Side-chain requirements of a nanobody against UPF0102 protein B0I21_1023

A surface that mixes hydrophobic and acidic side chains poses a chemical problem: a binder must cover the former without burying the latter unpartnered. The site studied here, on UPF0102 protein B0I21_1023 from Sphingobacteriaceae, was of this kind. All structures and binding effects below were computed, and none was measured.

Target sequence: MAKHLDDGKRGEAMAADFLRSQGYKIVTTNWRDRYCEVDIIAKDGGTLVFVEVKARTSIHYGTPETFVDGRKQALLIRAADTYLALSNHEGEIRFDIVSVYLGQEHQIELIKDAFWSN

Starting nanobody: EVQLVESGGGLVQPGGSLTLSCAASGFTLIPLVTAWYRQAPGKKRELVAGIFRAGGIKYADSVKGRFTISRDNAKNSVYLQMNSLRAEDTAVYYCAAAEEFTGPNEGGMDYWGQGTLVTVSS

The predicted pose of the binder on its target:
């Protein structure tokens, strides 16, 4: 139980550091507003990016990293729309996934535009 | 009755420009998500561009930098400015609206227009 919480925090920190190394500017982490959550909000150039972090520690939990299921996509899109209303950003937005395998050697995968890449 | 009506389609040469318009009647586009989709022969309908309720914009990679989506609330209309047109942009273009974007699939849209044909040919 405590180990899983630590793994989530480590995964998110690793994802943020990785995104910085890729040229992103981190706006905030663990953003919340009522029932909305976004793991990382960042900028990639002029594009506002909402990032979902998937962190895993064991091959027992290793499922193929593919697309986020439809309900989770809808939740993140709804959270983004809430953030947009509060931030007055009127430009381009994007949704990225960062997969972090904590039990595997330096495995971080970034999927840009994960929901709309056909 | 609730309707979305597209206009502005037509024949244009490669490198040309075209502006599509979509007017809503029987309801207001605010505060809806509005989007343009297109369907080329033998292909699935795909998102071209969308505007979230709060004004965030999403473009398909294939049109980024060439197309611009906009909304005029006073005219209850949404537009798609298409520049630097290519043969692969040939498709029927559809205006769509919904209370919220729930994913990339067209199945999340509540309202659809009839479509307007854009043909890019020499």
């Amino acid at each position: 139980m405590a180990k899983h919480l630590d793994d989530g925090k480590r995964g998110e920190a690793m994802a943020a550091d990785f995104l910085r190394s890729q040229g992103y500017k981190i706006v905030t982490t663990n953003w919340r507003d009522r029932y909305c959550e976004v793991d990382i909000i960042a900028k990639d150039g002029g594009t506002l990016v909402f990032v979902e972090v998937k962190a895993r520690t064991s091959i027992h939990y290793g499922t193929p990293e593919t697309f986020v299921d439809g309900r989770k996509q809808a939740l993140l899109i709804r959270a983004a729309d809430t953030y947009l209303a509060l931030s007055n950003h009127e430009g381009e937005i994007r949704f990225d996934i960062v997969s972090v395998y904590l039990g595997q050697e330096h495995q971080i995968e970034l999927i840009k535009d994960a929901f709309w890449s056909n | 009755e609730v309707q979305l009506v597209e206009s502005g389609g037509g024949l244009v040469q490669p490198g040309g420009s075209l502006t599509l318009s979509c007017a809503a009647s029987g309801f207001t586009l605010i505060p809806l998500v509005t989007a343009w989709y297109r369907q080329a022969p033998g292909k699935k309908r795909e998102l071209v561009a969308g505007i979230f309720r709060a004004g965030g914009i999403k473009y398909a990679d294939s049109v980024k930098g060439r197309f611009t989506i906009s909304r005029d609330n006073a005219k209850n209309s949404v537009y798609l400015q298409m520049n630097s047109l290519r043969a692969e942009d040939t498709a029927v273009y559809y205006c769509a609206a919904a209370e919220e974007f729930t994913g990339p699939n067209e199945g999340g849209m509540d309202y659809w227009g009839q479509g307007t044909l854009v043909t890019v040919s020499s």

Residues were numbered sequentially along each chain, not by an antibody scheme. In the starting binder's CDR2, Phe52 lay against the target's Ile77, Asp81, Ile93 and Phe95, Ile57 paired backbones with its Gly91 and Ile93, and Lys58 met its Asp113 and Trp116. Each variant was made from, and compared with, the best design so far, called the incumbent.

1. Bearing leucine in place of Gly56 and glutamine in place of Thr102, the binder was predicted to bind far less strongly. Gly56 in CDR2 had grazed the target's Leu84, His89, Gly91 and Ile93, while Thr102 in CDR3 had rested on its Ala74. The variant could not be placed reliably, perhaps because leucine lacked room, although neither edit was isolated.

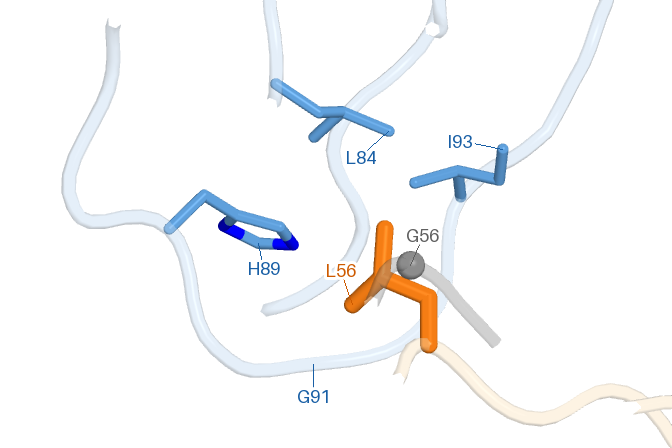
Leucine (orange) in place of Gly56 (gray), with target Leu84, His89, Gly91 and Ile93 (blue). The close-ups each come from a single predicted structure, whose polar contacts are dashed; a bond that most other predictions lack is treated as absent in the text.

2. With tyrosine in place of Ile57 and glycine in place of Pro104, the complex was expected to form more readily, and this variant became the incumbent. Tyrosine kept the backbone hydrogen bonds and also lay along the target's Glu90, Gly91 and Glu92, a plausible source of the gain. In CDR3, glycine gave up proline's contact with target Trp116. Binder Asp61 also ceased to crowd the like-charged target Asp113.

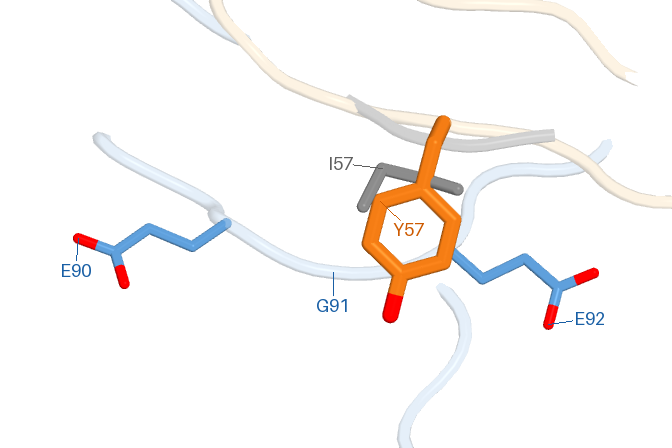
Tyrosine in place of Ile57, with target Glu90, Gly91 and Glu92.

3. Carrying lysine in place of Phe52, the binder was greatly impaired in predicted binding. The ring had sat among the target's Ile77, Leu84, Ile93, Phe95 and Trp116, and no dependable complex emerged with lysine. Burying a charge there probably cost more than the nearby target Asp81 could repay.

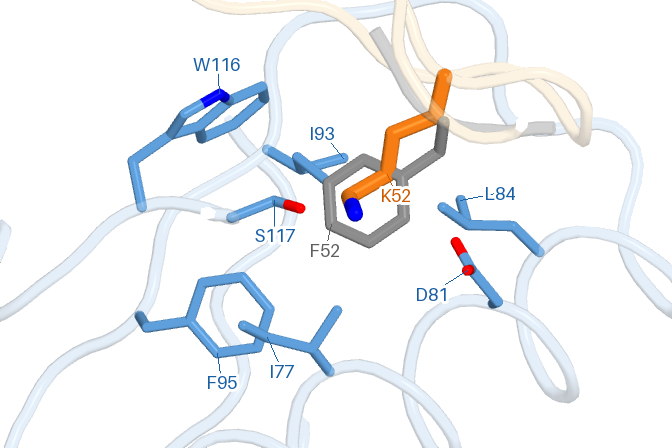
Lysine in place of Phe52, with target Ile77, Asp81, Ile93, Phe95 and Trp116.

4. After receiving glutamate in place of Tyr59, the modelled binder held the target more loosely than the incumbent did. Both residues at this CDR2 position only brushed target Glu92, so repulsion between carboxylates was a possible cause.

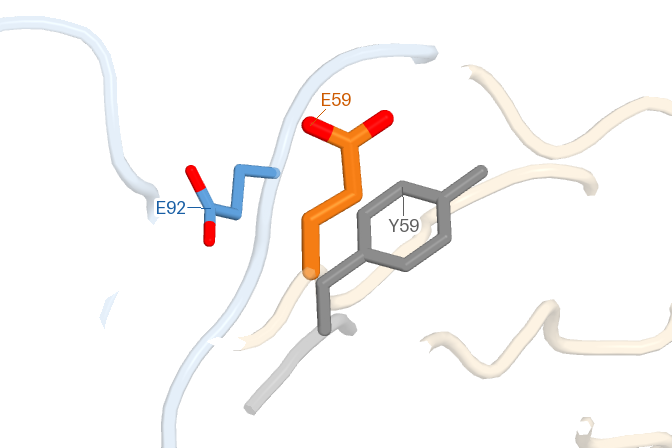
Glutamate in place of Tyr59, with target Glu92.

5. Bearing tyrosine in place of Gly107, the binder was predicted to bind with about the same strength. Neither residue at this CDR3 position made lasting contact with the target, and the edit was not kept.

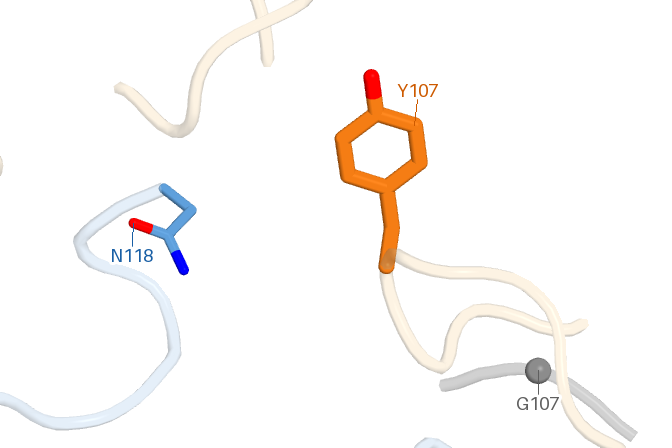
Tyrosine in place of Gly107, with target Asn118 and the old binder laid onto the new pose.

6. With tyrosine in place of Phe101 and serine in place of Asn105, the complex was expected to form more readily, and both CDR3 edits were kept. Phe101 had lacked a steady partner in the incumbent, whereas tyrosine rested on the target's helical Ala74. Position 105 stayed out of contact. Binder Val33 and Met109 also settled against target Trp116, so broader packing may have been responsible.

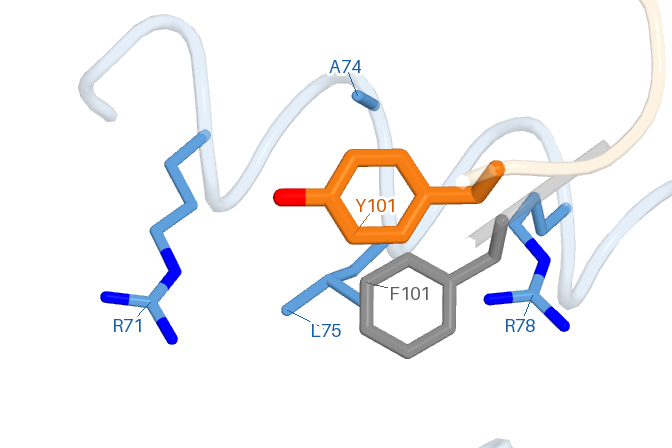
Tyrosine in place of Phe101, with target Arg71, Ala74, Leu75 and Arg78.

7. Carrying isoleucine in place of Gly50, the binder was severely impaired in computed binding. This CDR2 glycine had just reached target Trp116, and the variant had no reliable bound arrangement. The branched side chain probably claimed space that the indole ring needed.

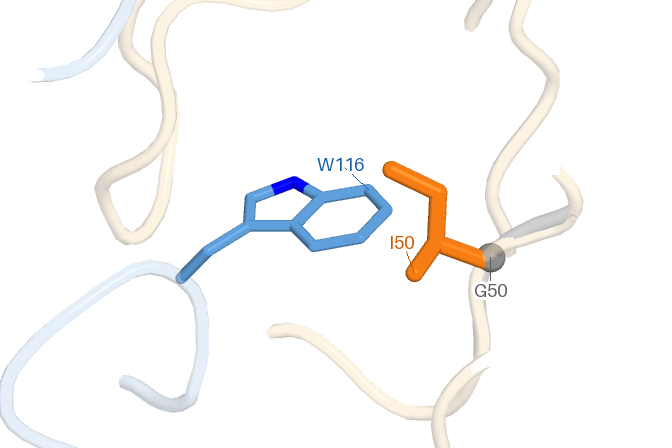
Isoleucine in place of Gly50, laid onto the earlier pose, with target Trp116.

8. After receiving lysine in place of Arg53 and tyrosine in place of Gly56, the binder was predicted to hold on far more loosely. Arg53 in CDR2 had formed a salt bridge with target Asp81, and no trustworthy structure showed whether lysine could do likewise. Since that edit preserved the charge, bulk at position 56 seemed the likelier cause.

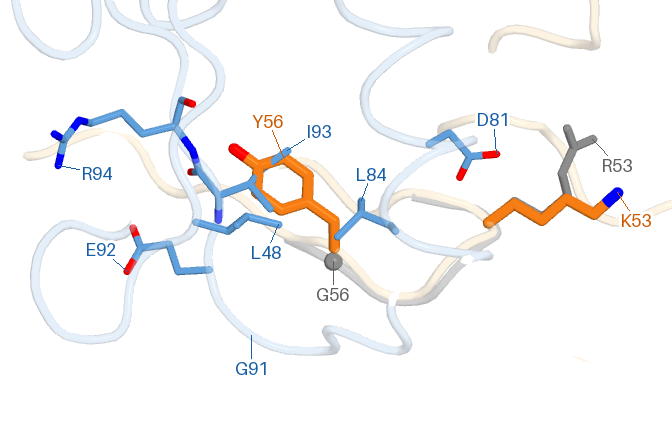
Lysine in place of Arg53 and tyrosine in place of Gly56, laid onto the earlier pose, with target Asp81, Leu84, Gly91 and Ile93.

9. Bearing asparagine in place of Leu32 and histidine in place of Gly55, the modelled binder bound less strongly. In CDR1, leucine had leaned on target Asp81, while asparagine met target Ile77. In CDR2, glycine had only skimmed target Glu90, while histidine hydrogen-bonded to the target's Asp81 and lay against its Leu84 and Ala85. These added contacts did not explain the loss.

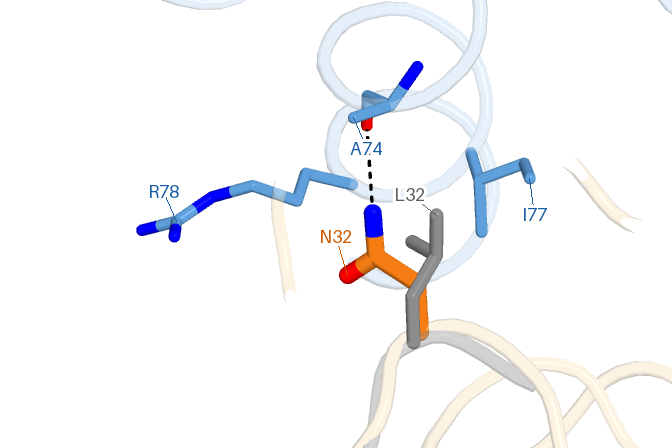
Asparagine in place of Leu32, with target Ala74, Ile77 and Arg78 and the old binder laid onto the new pose.

10. With leucine in place of Phe52 and isoleucine in place of Tyr57, the complex was expected to form less readily. Leucine no longer reached the target's Leu84 and Phe95, and isoleucine kept the backbone pairing but lost tyrosine's packing along the target loop. The binder shifted, and its Arg53 lost the salt bridge to target Asp81. Either edit could have been responsible.

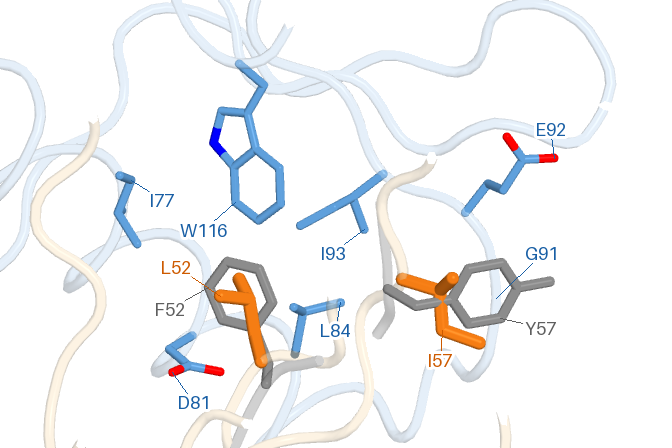
Leucine in place of Phe52 and isoleucine in place of Tyr57, with target Ile77, Asp81, Glu92, Ile93 and Trp116.

11. Carrying tyrosine in place of Gly56 and leucine in place of Tyr59, the binder was greatly impaired in predicted binding. Both original residues had touched the target only lightly, yet the variant could not be positioned with confidence. Enlarging Gly56 had again accompanied a large loss, suggesting that the backbone there lay too near the target to admit a bulky side chain.

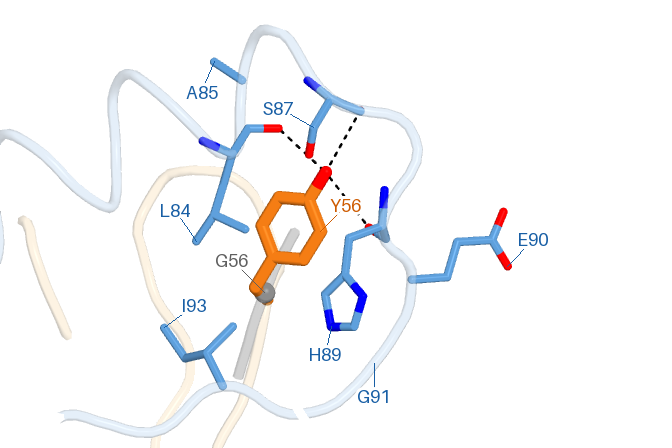
Tyrosine in place of Gly56, with target Leu84, His89, Glu90, Gly91 and Ile93.

12. After receiving glutamate in place of Leu32 and valine in place of Gly55, the modelled binder held on far more loosely than the incumbent. Where leucine had rested on target Asp81, glutamate brought a second negative charge close, probably causing repulsion. Valine only grazed the target's His89, Glu90 and Gly91, but may have strained the CDR2 turn.

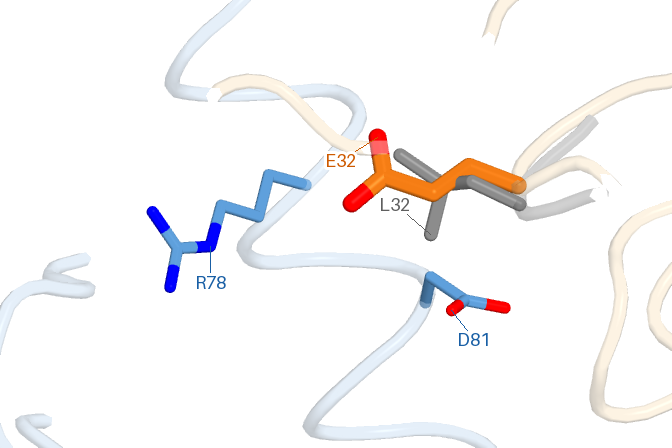
Glutamate in place of Leu32, with target Arg78 and Asp81.

13. Bearing threonine in place of Tyr57 and glutamate in place of Tyr101, the binder was predicted to bind less strongly. Threonine preserved only the backbone hydrogen bonds, and glutamate traded packing against target Ala74 for a glancing contact with target Arg78. Losing the surface of one or both rings was the likely cost.

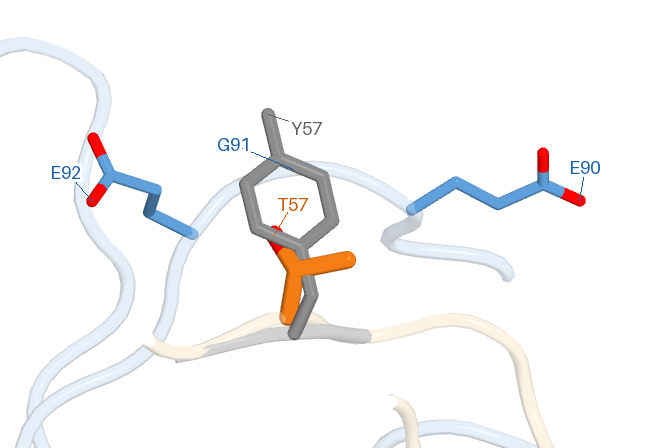
Threonine in place of Tyr57, with target Glu90, Gly91 and Glu92.

14. With isoleucine in place of Val33, the complex was expected to form more readily, and the edit was carried forward. This CDR1 valine had contacted target Trp116, and isoleucine reached target Ile77 as well. As the sole edit, it earned the credit, probably because its extra carbon let it span both hydrophobic residues.

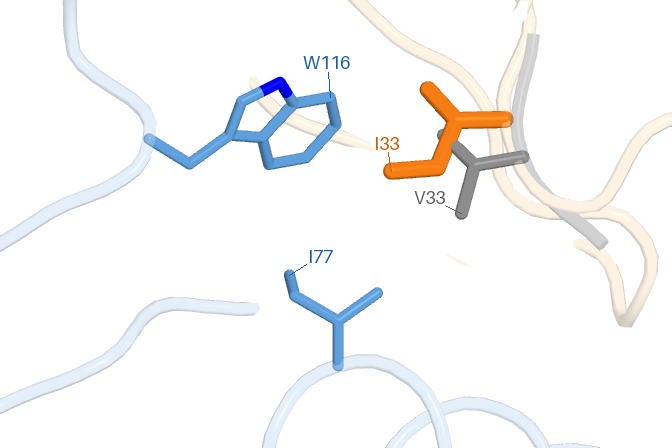
Isoleucine in place of Val33, with target Ile77 and Trp116.

15. Carrying serine in place of Leu29 and leucine in place of Phe52, the binder was improved in predicted binding and became the incumbent. Position 29 in CDR1 had no persistent contact before or after. Leu52 retained the target's Asp81, Ile93 and Trp116 but lost its Ile77, Leu84 and Phe95, while binder framework Leu47 gained target Ser117. The contacts did not clearly explain the gain, but leucine was evidently acceptable at position 52 in this setting.

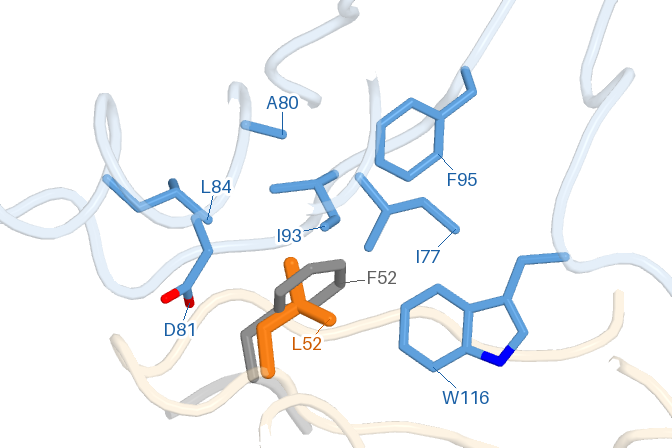
Leucine in place of Phe52, with target Ile77, Asp81, Leu84, Ile93, Phe95 and Trp116.

16. After receiving aspartate in place of Leu52 and arginine in place of Tyr57, the binder was predicted to hold on far more loosely. Aspartate lost the target's Ile93 and Trp116 and approached its Asp81, probably paying for both burial and repulsion. Arginine kept the backbone pairing and bonded to the backbone of target Glu90, but lacked tyrosine's packing.

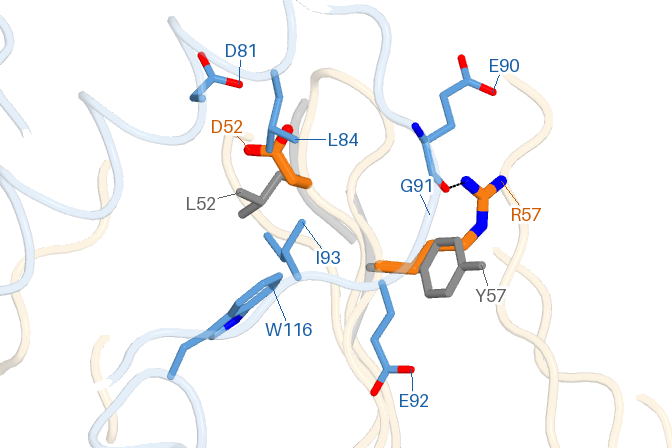
Aspartate in place of Leu52 and arginine in place of Tyr57, with target Asp81, Leu84, Glu90, Ile93 and Trp116.

17. Bearing alanine in place of Gly55 and isoleucine in place of Thr102, the modelled binder bound with essentially unchanged strength, and the incumbent stood. Alanine, like glycine, merely skimmed the target's Glu90 and Gly91. Isoleucine extended threonine's faint contact with target Gly70 to the neighbouring Arg71 and Ala74, without packing firmly.

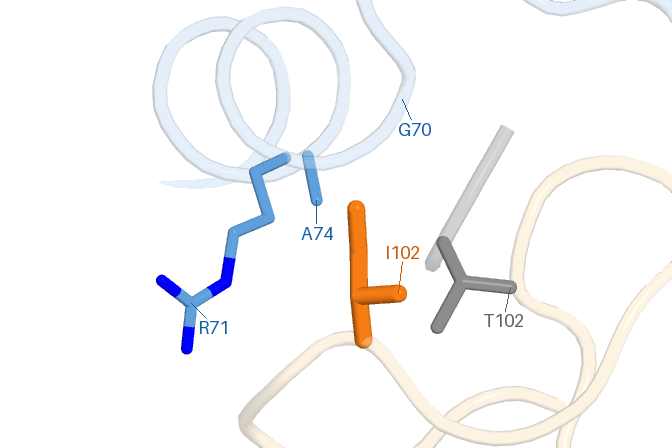
Isoleucine in place of Thr102, with target Gly70, Arg71 and Ala74.

The best design overall was variant 15, predicted to bind far more strongly than the start. It had accumulated Ser29, Ile33, Leu52, Tyr57, Tyr101, Gly104 and Ser105.

Final nanobody: EVQLVESGGGLVQPGGSLTLSCAASGFTSIPLITAWYRQAPGKKRELVAGILRAGGYKYADSVKGRFTISRDNAKNSVYLQMNSLRAEDTAVYYCAAAEEYTGGSEGGMDYWGQGTLVTVSS

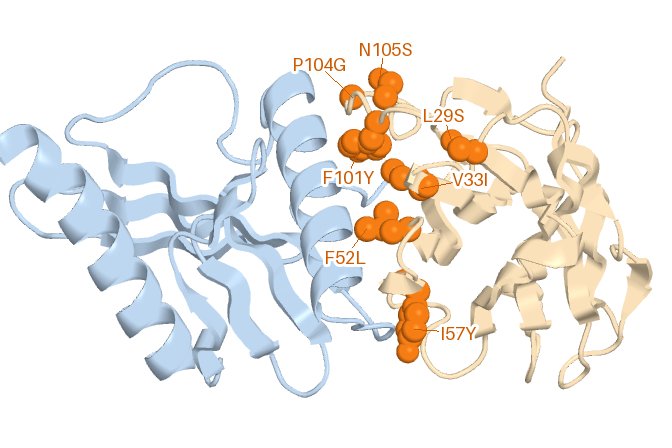
The final complex, with the target pale blue, the binder pale orange and side chains that differ from the start as orange spheres.

The predictions favored a hydrophobic centre, with the binder's Leu32, Ile33, Leu47 and Leu52 covering the target's Ile77, Ile93 and Trp116. Phenylalanine also served at position 52. At the margins they favored designs with tyrosines: Tyr57 added packing to its backbone pairing with target Gly91 and Ile93, and Tyr101 lay on the target helix, hydrogen-bonding to its Gln73. The target's acids had polar partners, with Asp81 bonded to the backbone of binder Arg53 and Ala54, and Asp113 and Glu92 bridged to binder Lys58 and Lys64, respectively.

On the binder, the predictions disfavored either charge at position 52, carboxylates at 32 and 59, and bulk in place of Gly50 or Gly56, although the evidence for positions 32 and 56, and for aspartate at 52, came only from paired edits. Overall, they favored closely fitted nonpolar side chains at the centre, glycine where space was tight, and no negative charge facing the target's acids.